# Mutations in a minibinder against an AbiEi antitoxin

The target is the transcriptional regulator AbiEi, a Type IV toxin-antitoxin system antitoxin from the Bacteroidota/Chlorobiota group.

Target sequence: MTYLTFKQTLQAFPVFSVREIEKHFPGFDNRRLVEWQEKGYIQKLRNRFYRFMDQEVDEAYLFYCANTIYAPSYVSLESALSIHGFIPEGVFQITSCTTLKTNRFDTPIAAFAYRNVKPALFFGYQLRKWNARHYAIAGPEKTIIDYLYLHNEIESPADFESLRWNKVEISNRLCKEKLDAYLNYINSNALKIRMNHLNSYLNADYLKRFKPSTRSRYGGSPGFC

Starting binder sequence: SEDEEEFKEQVKRLKAIVRNGVPLEMVPILIHQLAIMHESGIADDETAQEILKLLQEAVEASQ

Here is the predicted structure of the unmutated complex.
């Protein structure tokens, strides 16, 4: 079969699997995938997953890829921390939570890292629109919860200071009611204690409360969603 | 094959999430996970319908 026929059939898929290829082309000769990669038409992301080389690679596409190549999963951790403005720099890898085993794929377009969470913690992500599709990414509250859950050594004020999180942005963006609802649903006393330590650490930053301003004495209304 | 085992494991993990008990606000989000797996060929039509039925049952049990 020709590459043109292949592309016309599969071009609507931002990422496609070998099973999707076989569905559309029963008995497909996999040697075509090698040939078309050598010609620069397609690119393998990981075992059994491919993309067209003319597909634009932007951040939203990378998050969609992260959701697709190792599902069920949602973007969280450092990638979500960056998106929410809680850390100052972008990240070199796309970080996700999954109920599958912890794993990592080094691909030509990005490194994709996945951390296992138990099924009871697989919640609190939101769908963001990208073209005619969506990708799943943890909301601000769940991003913090996921990070603390997976880094149980982070507990003291010195630990939180070493993370270099943007304390003002976190204090402004977290909805207290949503955070409390998530913590109650998880029902882990250890996590609640560590979250209380974080909240105390964030509140101890009195210098960020003395902003000269033409509006209120602080940059947002804490506790309102 | 090894790929078929991985696909089966991915389906199994989505089912485990659904069976754990699903808050109603999570239903559209789990449908998104299923849609990703179905469109990428991880879950065939029969598997997708099975998981939708499990979601329906979980929603009914939570009410």
């Amino acid at each position: 079969m020709t590459y043109l026929t292949f592309k016309q059939t599969l071009q609507a898929f931002p990422v496609f699997s070998v099973r999707e290829i076989e569905k559309h082309f029963p008995g497909f000769d996999n040697r075509r995938l090698v040939e078309w990669q050598e010609k620069g038409y397609i690119q393998k992301l990981r075992n059994r997953f491919y993309r067209f080389m003319d597909q634009e690679v932007d951040e939203a596409y990378l998050f969609y890829c992260a959701n697709t190549i190792y599902a069920p999963s949602y973007v969280s951790l450092e990638s979500a921390l960056s998106i929410h403005g809680f850390i100052p720099e972008g990240v070199f890898q796309i970080t996700s939570c999954t109920t599958l085993k912890t794993n990592r794929f080094d691909t030509p377009i990005a490194a994709f890292a996945y951390r296992n969470v138990k099924p009871a913690l697989f919640f609190g992500y939101q769908l963001r629109k990208w073209n005619a599709r969506h990708y799943a990414i943890a909301g601000p509250e769940k991003t913090i919860i996921d990070y603390l859950y997976l880094h149980n050594e982070i507990e003291s004020p010195a630990d939180f200071e070493s993370l270099r999180w943007n304390k003002v942005e976190i204090s402004n963006r977290l909805c207290k009611e949503k955070l409390d609802a998530y913590l109650n649903y998880i029902n882990s006393n250890a996590l609640k204690i560590r979250m209380n330590h974080l909240n105390s650490y964030l509140n101890a930053d009195y210098l960020k409360r003395f902003k000269p301003s033409t509006r209120s004495r602080y940059g947002g209304s804490p506790g309102f969603c | 094959s090894e790929d078929e085992e991985e696909f089966k494991e991915q389906v199994k993990r989505l089912k485990a999430i659904v069976r754990n008990g699903v808050p109603l606000e999570m239903v559209p989000i789990l449908i998104h996970q299923l849609a990703i797996m179905h469109e990428s060929g991880i879950a065939d039509d029969e598997t997708a319908q099975e998981i939708l039925k499990l979601l329906q049952e979980a929603v009914e049990a939570s009410q």

All structures and binding changes described here are computed predictions, not experimental observations.

## F7Q/Q33I

In this binder, F7Q/Q33I is predicted to leave binding about the same. I33, in the binder's second helix, keeps glutamine's packing against target P72, F122 and Y125 but cannot form its hydrogen bond to the target S73 backbone. In the first helix, Q7 only grazes target R19, where F7 packs. New contacts elsewhere may offset these losses. The starting design remains the running best.

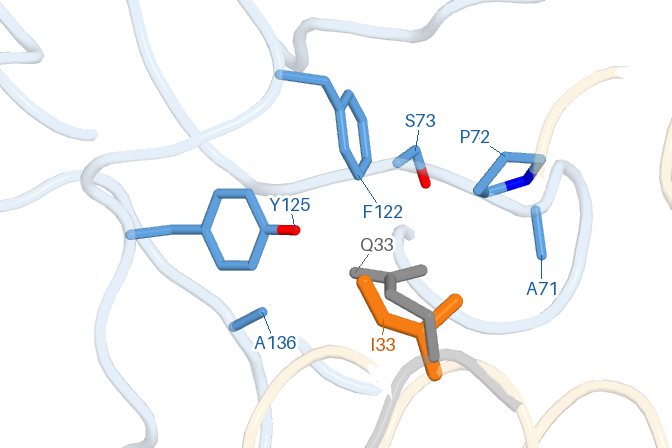
Q33I near target P72, S73, F122 and Y125, with the old side chain gray, the new one orange and target residues blue. The close-ups each come from a single predicted structure, whose polar contacts are dashed; the text follows the consensus of the predictions, so the two can differ.

## Q10I/M26H

Relative to the running best, Q10I/M26H is predicted to be highly detrimental to binding. Binder Q10 hydrogen-bonds to the target A71 backbone, and binder M26 rests on target F123. Isoleucine cannot make that bond and histidine is more polar than methionine, so either could be responsible. The variant has no reliable modelled placement to inspect.

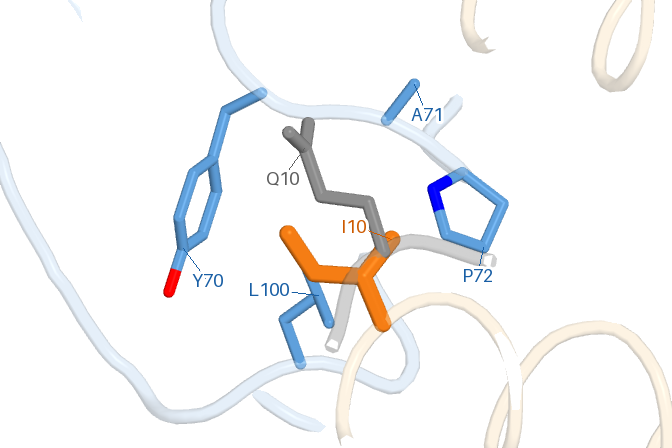
Q10I beside target Y70, A71, P72 and L100.

## I17H

The I17H variant falls far below the running best in predicted binding. Binder I17, on the first helix, sits among target P72, T99, P119 and F122. Histidine's contacts are uncertain, but a flat, polar ring probably suits this largely nonpolar patch much less than a branched hydrocarbon does.

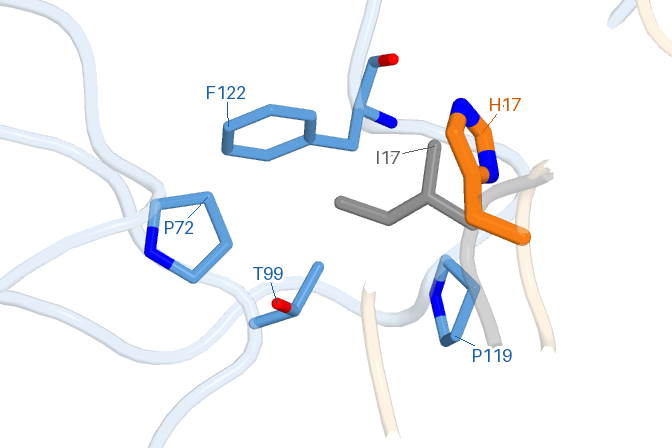
I17H among target P72, T99, P119 and F122.

## E39W/A43E

With E39W/A43E, the binder is expected to bind much less avidly. Binder E39 lies against target F13 and forms a salt bridge with target R133, while A43, in the following binder loop, only brushes target R19. No dependable complex emerges. Trading the salt bridge for a bulky ring is a plausible cause, though the added loop charge may also matter.

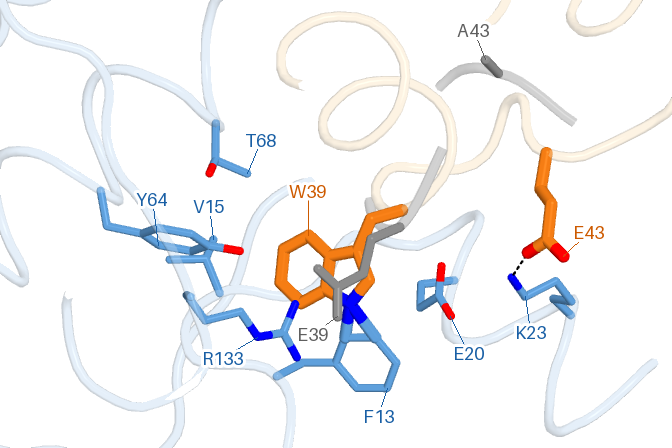
E39W/A43E with target residues including F13, E20, K23 and R133.

## D3E/R13L

The predicted outcome of D3E/R13L for target engagement is a large loss. On the binder's first helix, D3 hydrogen-bonds to target N47 and pairs with target R48, while R13 lies along target P72, T99 and L100. Glutamate keeps the charge but extends its reach, and leucine removes a long, polar side chain. The variant's placement is uncertain, and the two effects cannot be separated.

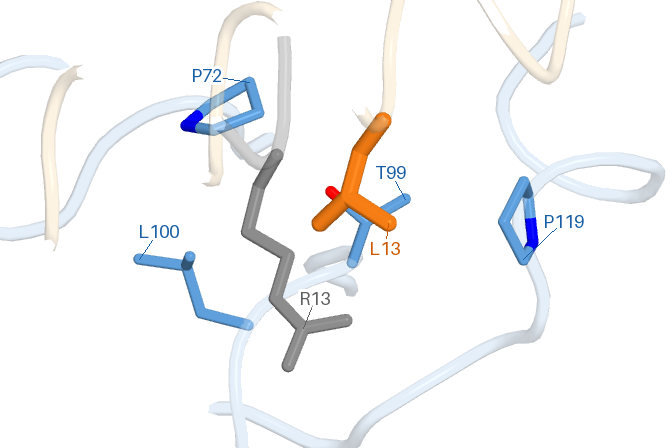
R13L near target P72, T99, L100 and P119.

## E4W/P23W

With E4W/P23W, the modelled complex seems far more loosely bound. Binder E4 forms a salt bridge with target R19, and binder loop residue P23 meets target Y185. The tryptophans remove a charge and a backbone constraint while adding bulk. Any of these could hurt, and there is no trustworthy structure to distinguish them.

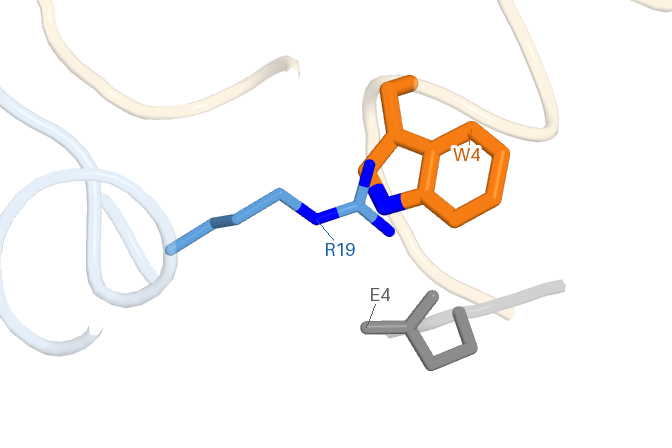
E4W beside target R19, with the variant laid onto the earlier design's pose.

## Q33Y

In this binder, Q33Y sharply reduces predicted binding. Binder Q33 fits against target P72, S73, F122 and Y125, whereas the tyrosine variant finds no convincing fit. Since isoleucine is tolerated here in F7Q/Q33I, crowding is a likelier explanation than the loss of glutamine's hydrogen bond.

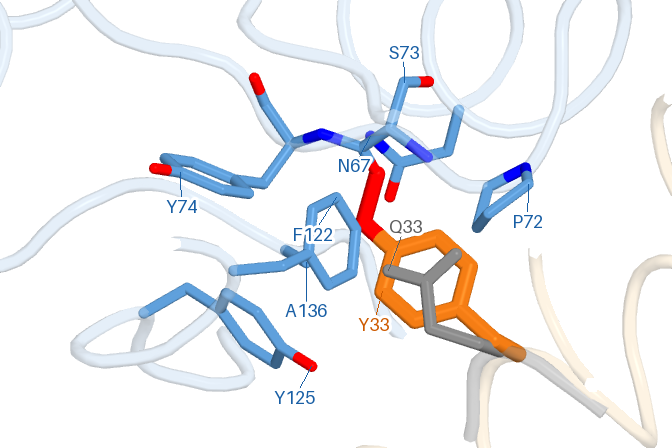
Q33Y among target residues including P72, S73, F122 and Y125.

## R13Q/I42Q

R13Q/I42Q is predicted to be roughly neutral for binding. Binder Q13 preserves arginine's packing and adds a hydrogen bond to target T99, suggesting that a positive charge is dispensable here. In the binder loop, Q42 stays against target F49 but exchanges a backbone hydrogen bond to target R19 for a bond to the target T68 backbone. Neither mutation is carried forward.

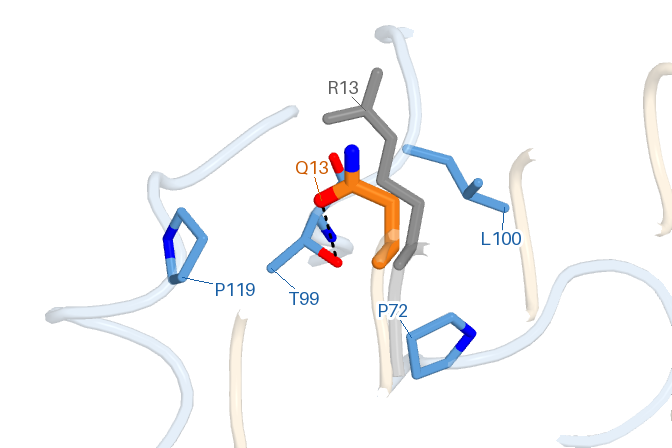
R13Q beside target P72, T99, L100 and P119.

## H32Y

The H32Y variant far outperforms the running best in predicted binding. On the binder's second helix, H32 contacts target L127 and H134. Tyrosine keeps both, extends the packing to target N67, Y135 and A136, and hydrogen-bonds to N67 and the H134 backbone. Its longer ring system appears to fill available space while bringing a hydroxyl to polar partners. This variant becomes the running best.

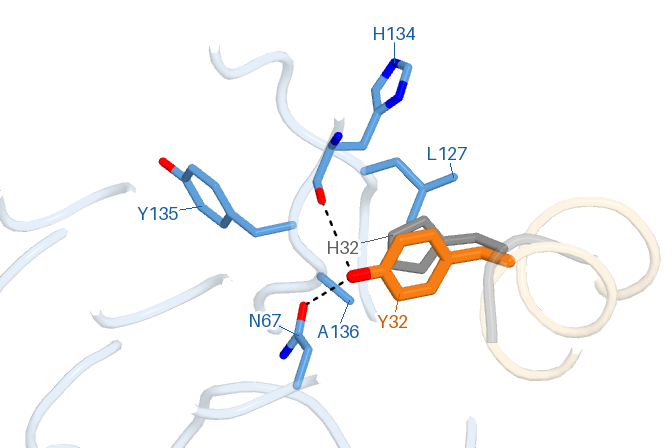
H32Y with target N67, L127, H134, Y135 and A136.

## E4N/I42K

With E4N/I42K, the binder is expected to hold the target far less avidly. Binder E4 and the binder I42 backbone both engage target R19 in the running best. The new contacts are unresolved, but removing a negative charge and adding a positive one near this arginine could be unfavorable.

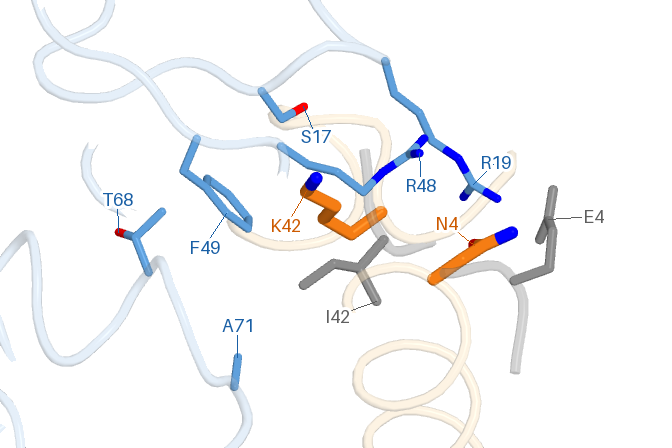
E4N/I42K laid onto the earlier design's pose, near target residues including R19, R48 and F49.

## F7S/I29G

The computed outcome of F7S/I29G for target engagement is a large improvement. Binder S7 replaces phenylalanine's packing against target R19 and R48 with a hydrogen bond to R48. Binder G29 gives up packing against target Y125 and L127 but retains the backbone hydrogen bond to Y125.

Serine may suit the charged surroundings, and glycine may relieve crowding one helical turn from binder Y32. Still, the contacts do not readily explain so large a gain, and neither mutation is tested alone. Both join the running best.

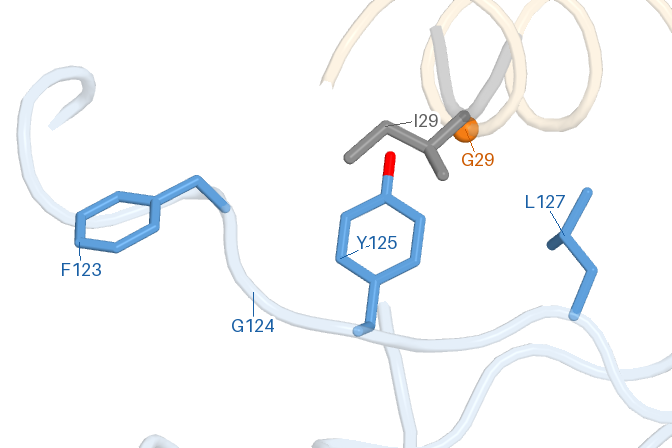
I29G opposite target F123, G124, Y125 and L127.

## N20A/P23S

With N20A/P23S, the modelled complex seems more tightly bound. Binder A20 keeps asparagine's packing against target P119 and A120 but loses its hydrogen bond to target Y185. Binder P23 only skims Y185, and its serine replacement makes no lasting contact. Binder R13 also gains a backbone hydrogen bond to target T99. Alanine's helix preference or a more adaptable loop might contribute, and both mutations are carried forward.

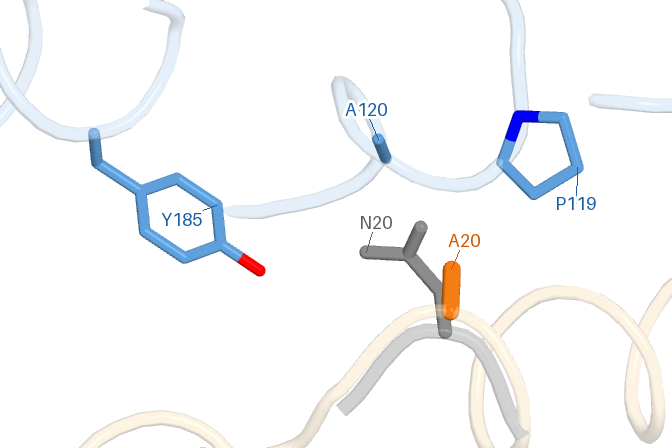
N20A beside target P119, A120 and Y185.

## Q33A/G41E

In this binder, Q33A/G41E makes little difference to predicted binding. Binder A33 loses glutamine's hydrogen bond and most of its packing. Binder loop residue E41 reaches target R19, E20 and K23, forming a salt bridge with K23, where glycine hardly makes contact. The effects may cancel, or both may be small. The running best is unchanged.

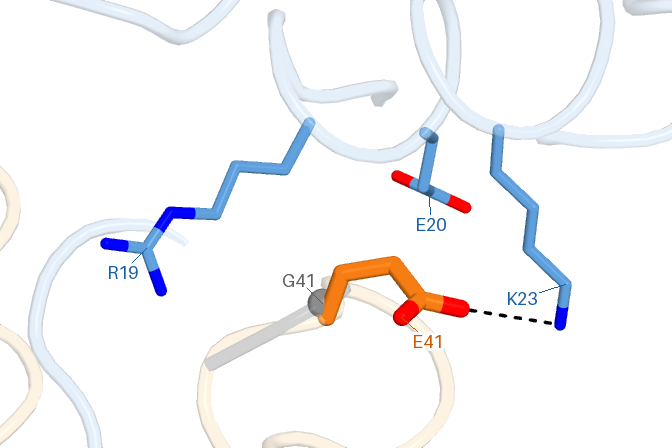
G41E near target R19, E20 and K23.

## S40G/A61L

Relative to the running best, S40G/A61L is predicted to be neutral for binding. Binder position 40 hydrogen-bonds to target S17 through its backbone, which glycine preserves. Position 61, on the binder's third helix, has no persistent target contact with either side chain. Neither mutation is kept.

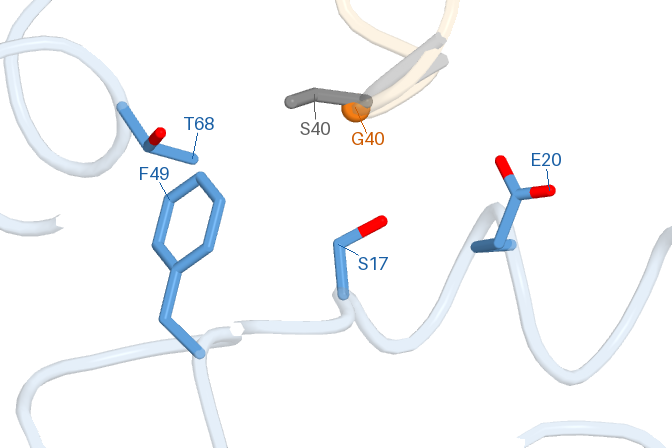
S40G with target S17, E20, F49 and T68.

## Q33T

The Q33T variant performs like the running best in predicted binding and is not retained. Binder T33 still touches target P72 but loses glutamine's contacts with target F122 and S73. Elsewhere, binder I36 and M37 gain packing while binder G29 loses its bond to target Y125. This single mutation suggests that glutamine's hydrogen bond is not essential.

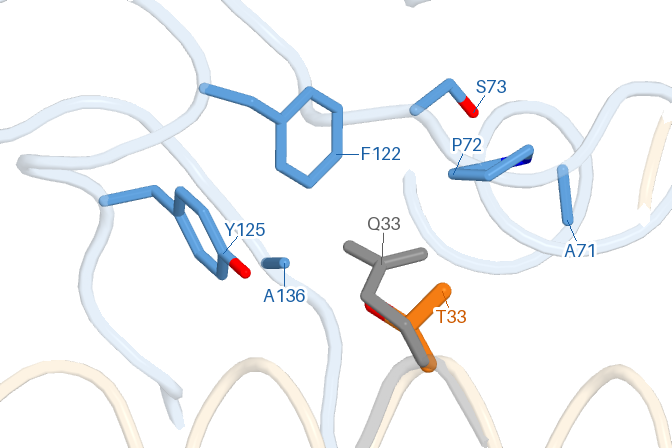
Q33T among target residues including P72, S73, F122 and Y125.

## The overall best design and the target's preferences

The best design combines F7S/N20A/P23S/I29G/H32Y. Its predicted binding is far better than that of the starting design, and its interface is modelled with confidence.

Final binder sequence: SEDEEESKEQVKRLKAIVRAGVSLEMVPGLIYQLAIMHESGIADDETAQEILKLLQEAVEASQ

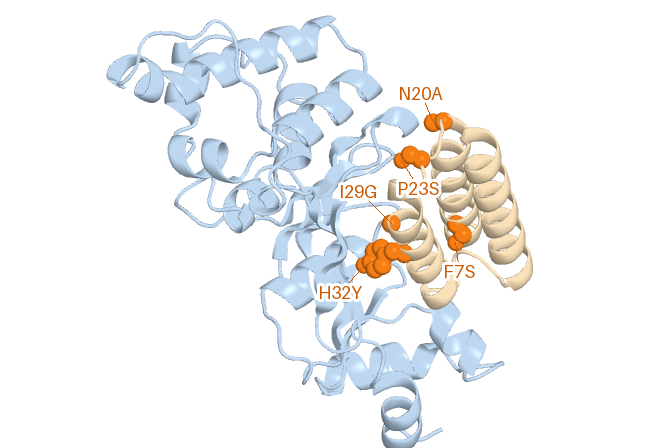
The final complex, with the target pale blue, the binder pale orange and side chains that differ from the start as orange spheres.

The predictions most clearly favor tyrosine at binder position 32, for packing and hydrogen bonds around target N67 and H134, and a nonpolar side chain such as isoleucine at 17, against target P72 and F122. Single mutations support both. Small binder residues are also favored, but only as tested pairs: S7 with G29, and A20 with S23.

Binder Q10's hydrogen bond, M26's nonpolar packing, E39's salt bridge and a long polar side chain at 13 appear worth preserving, although that evidence comes from double mutants. Binder position 33 accepts several small or medium side chains. The predictions argue against tyrosine at 33 and histidine at 17 and, less conclusively, against tryptophans at 4 and 23 together or making the binder more positive near target R19.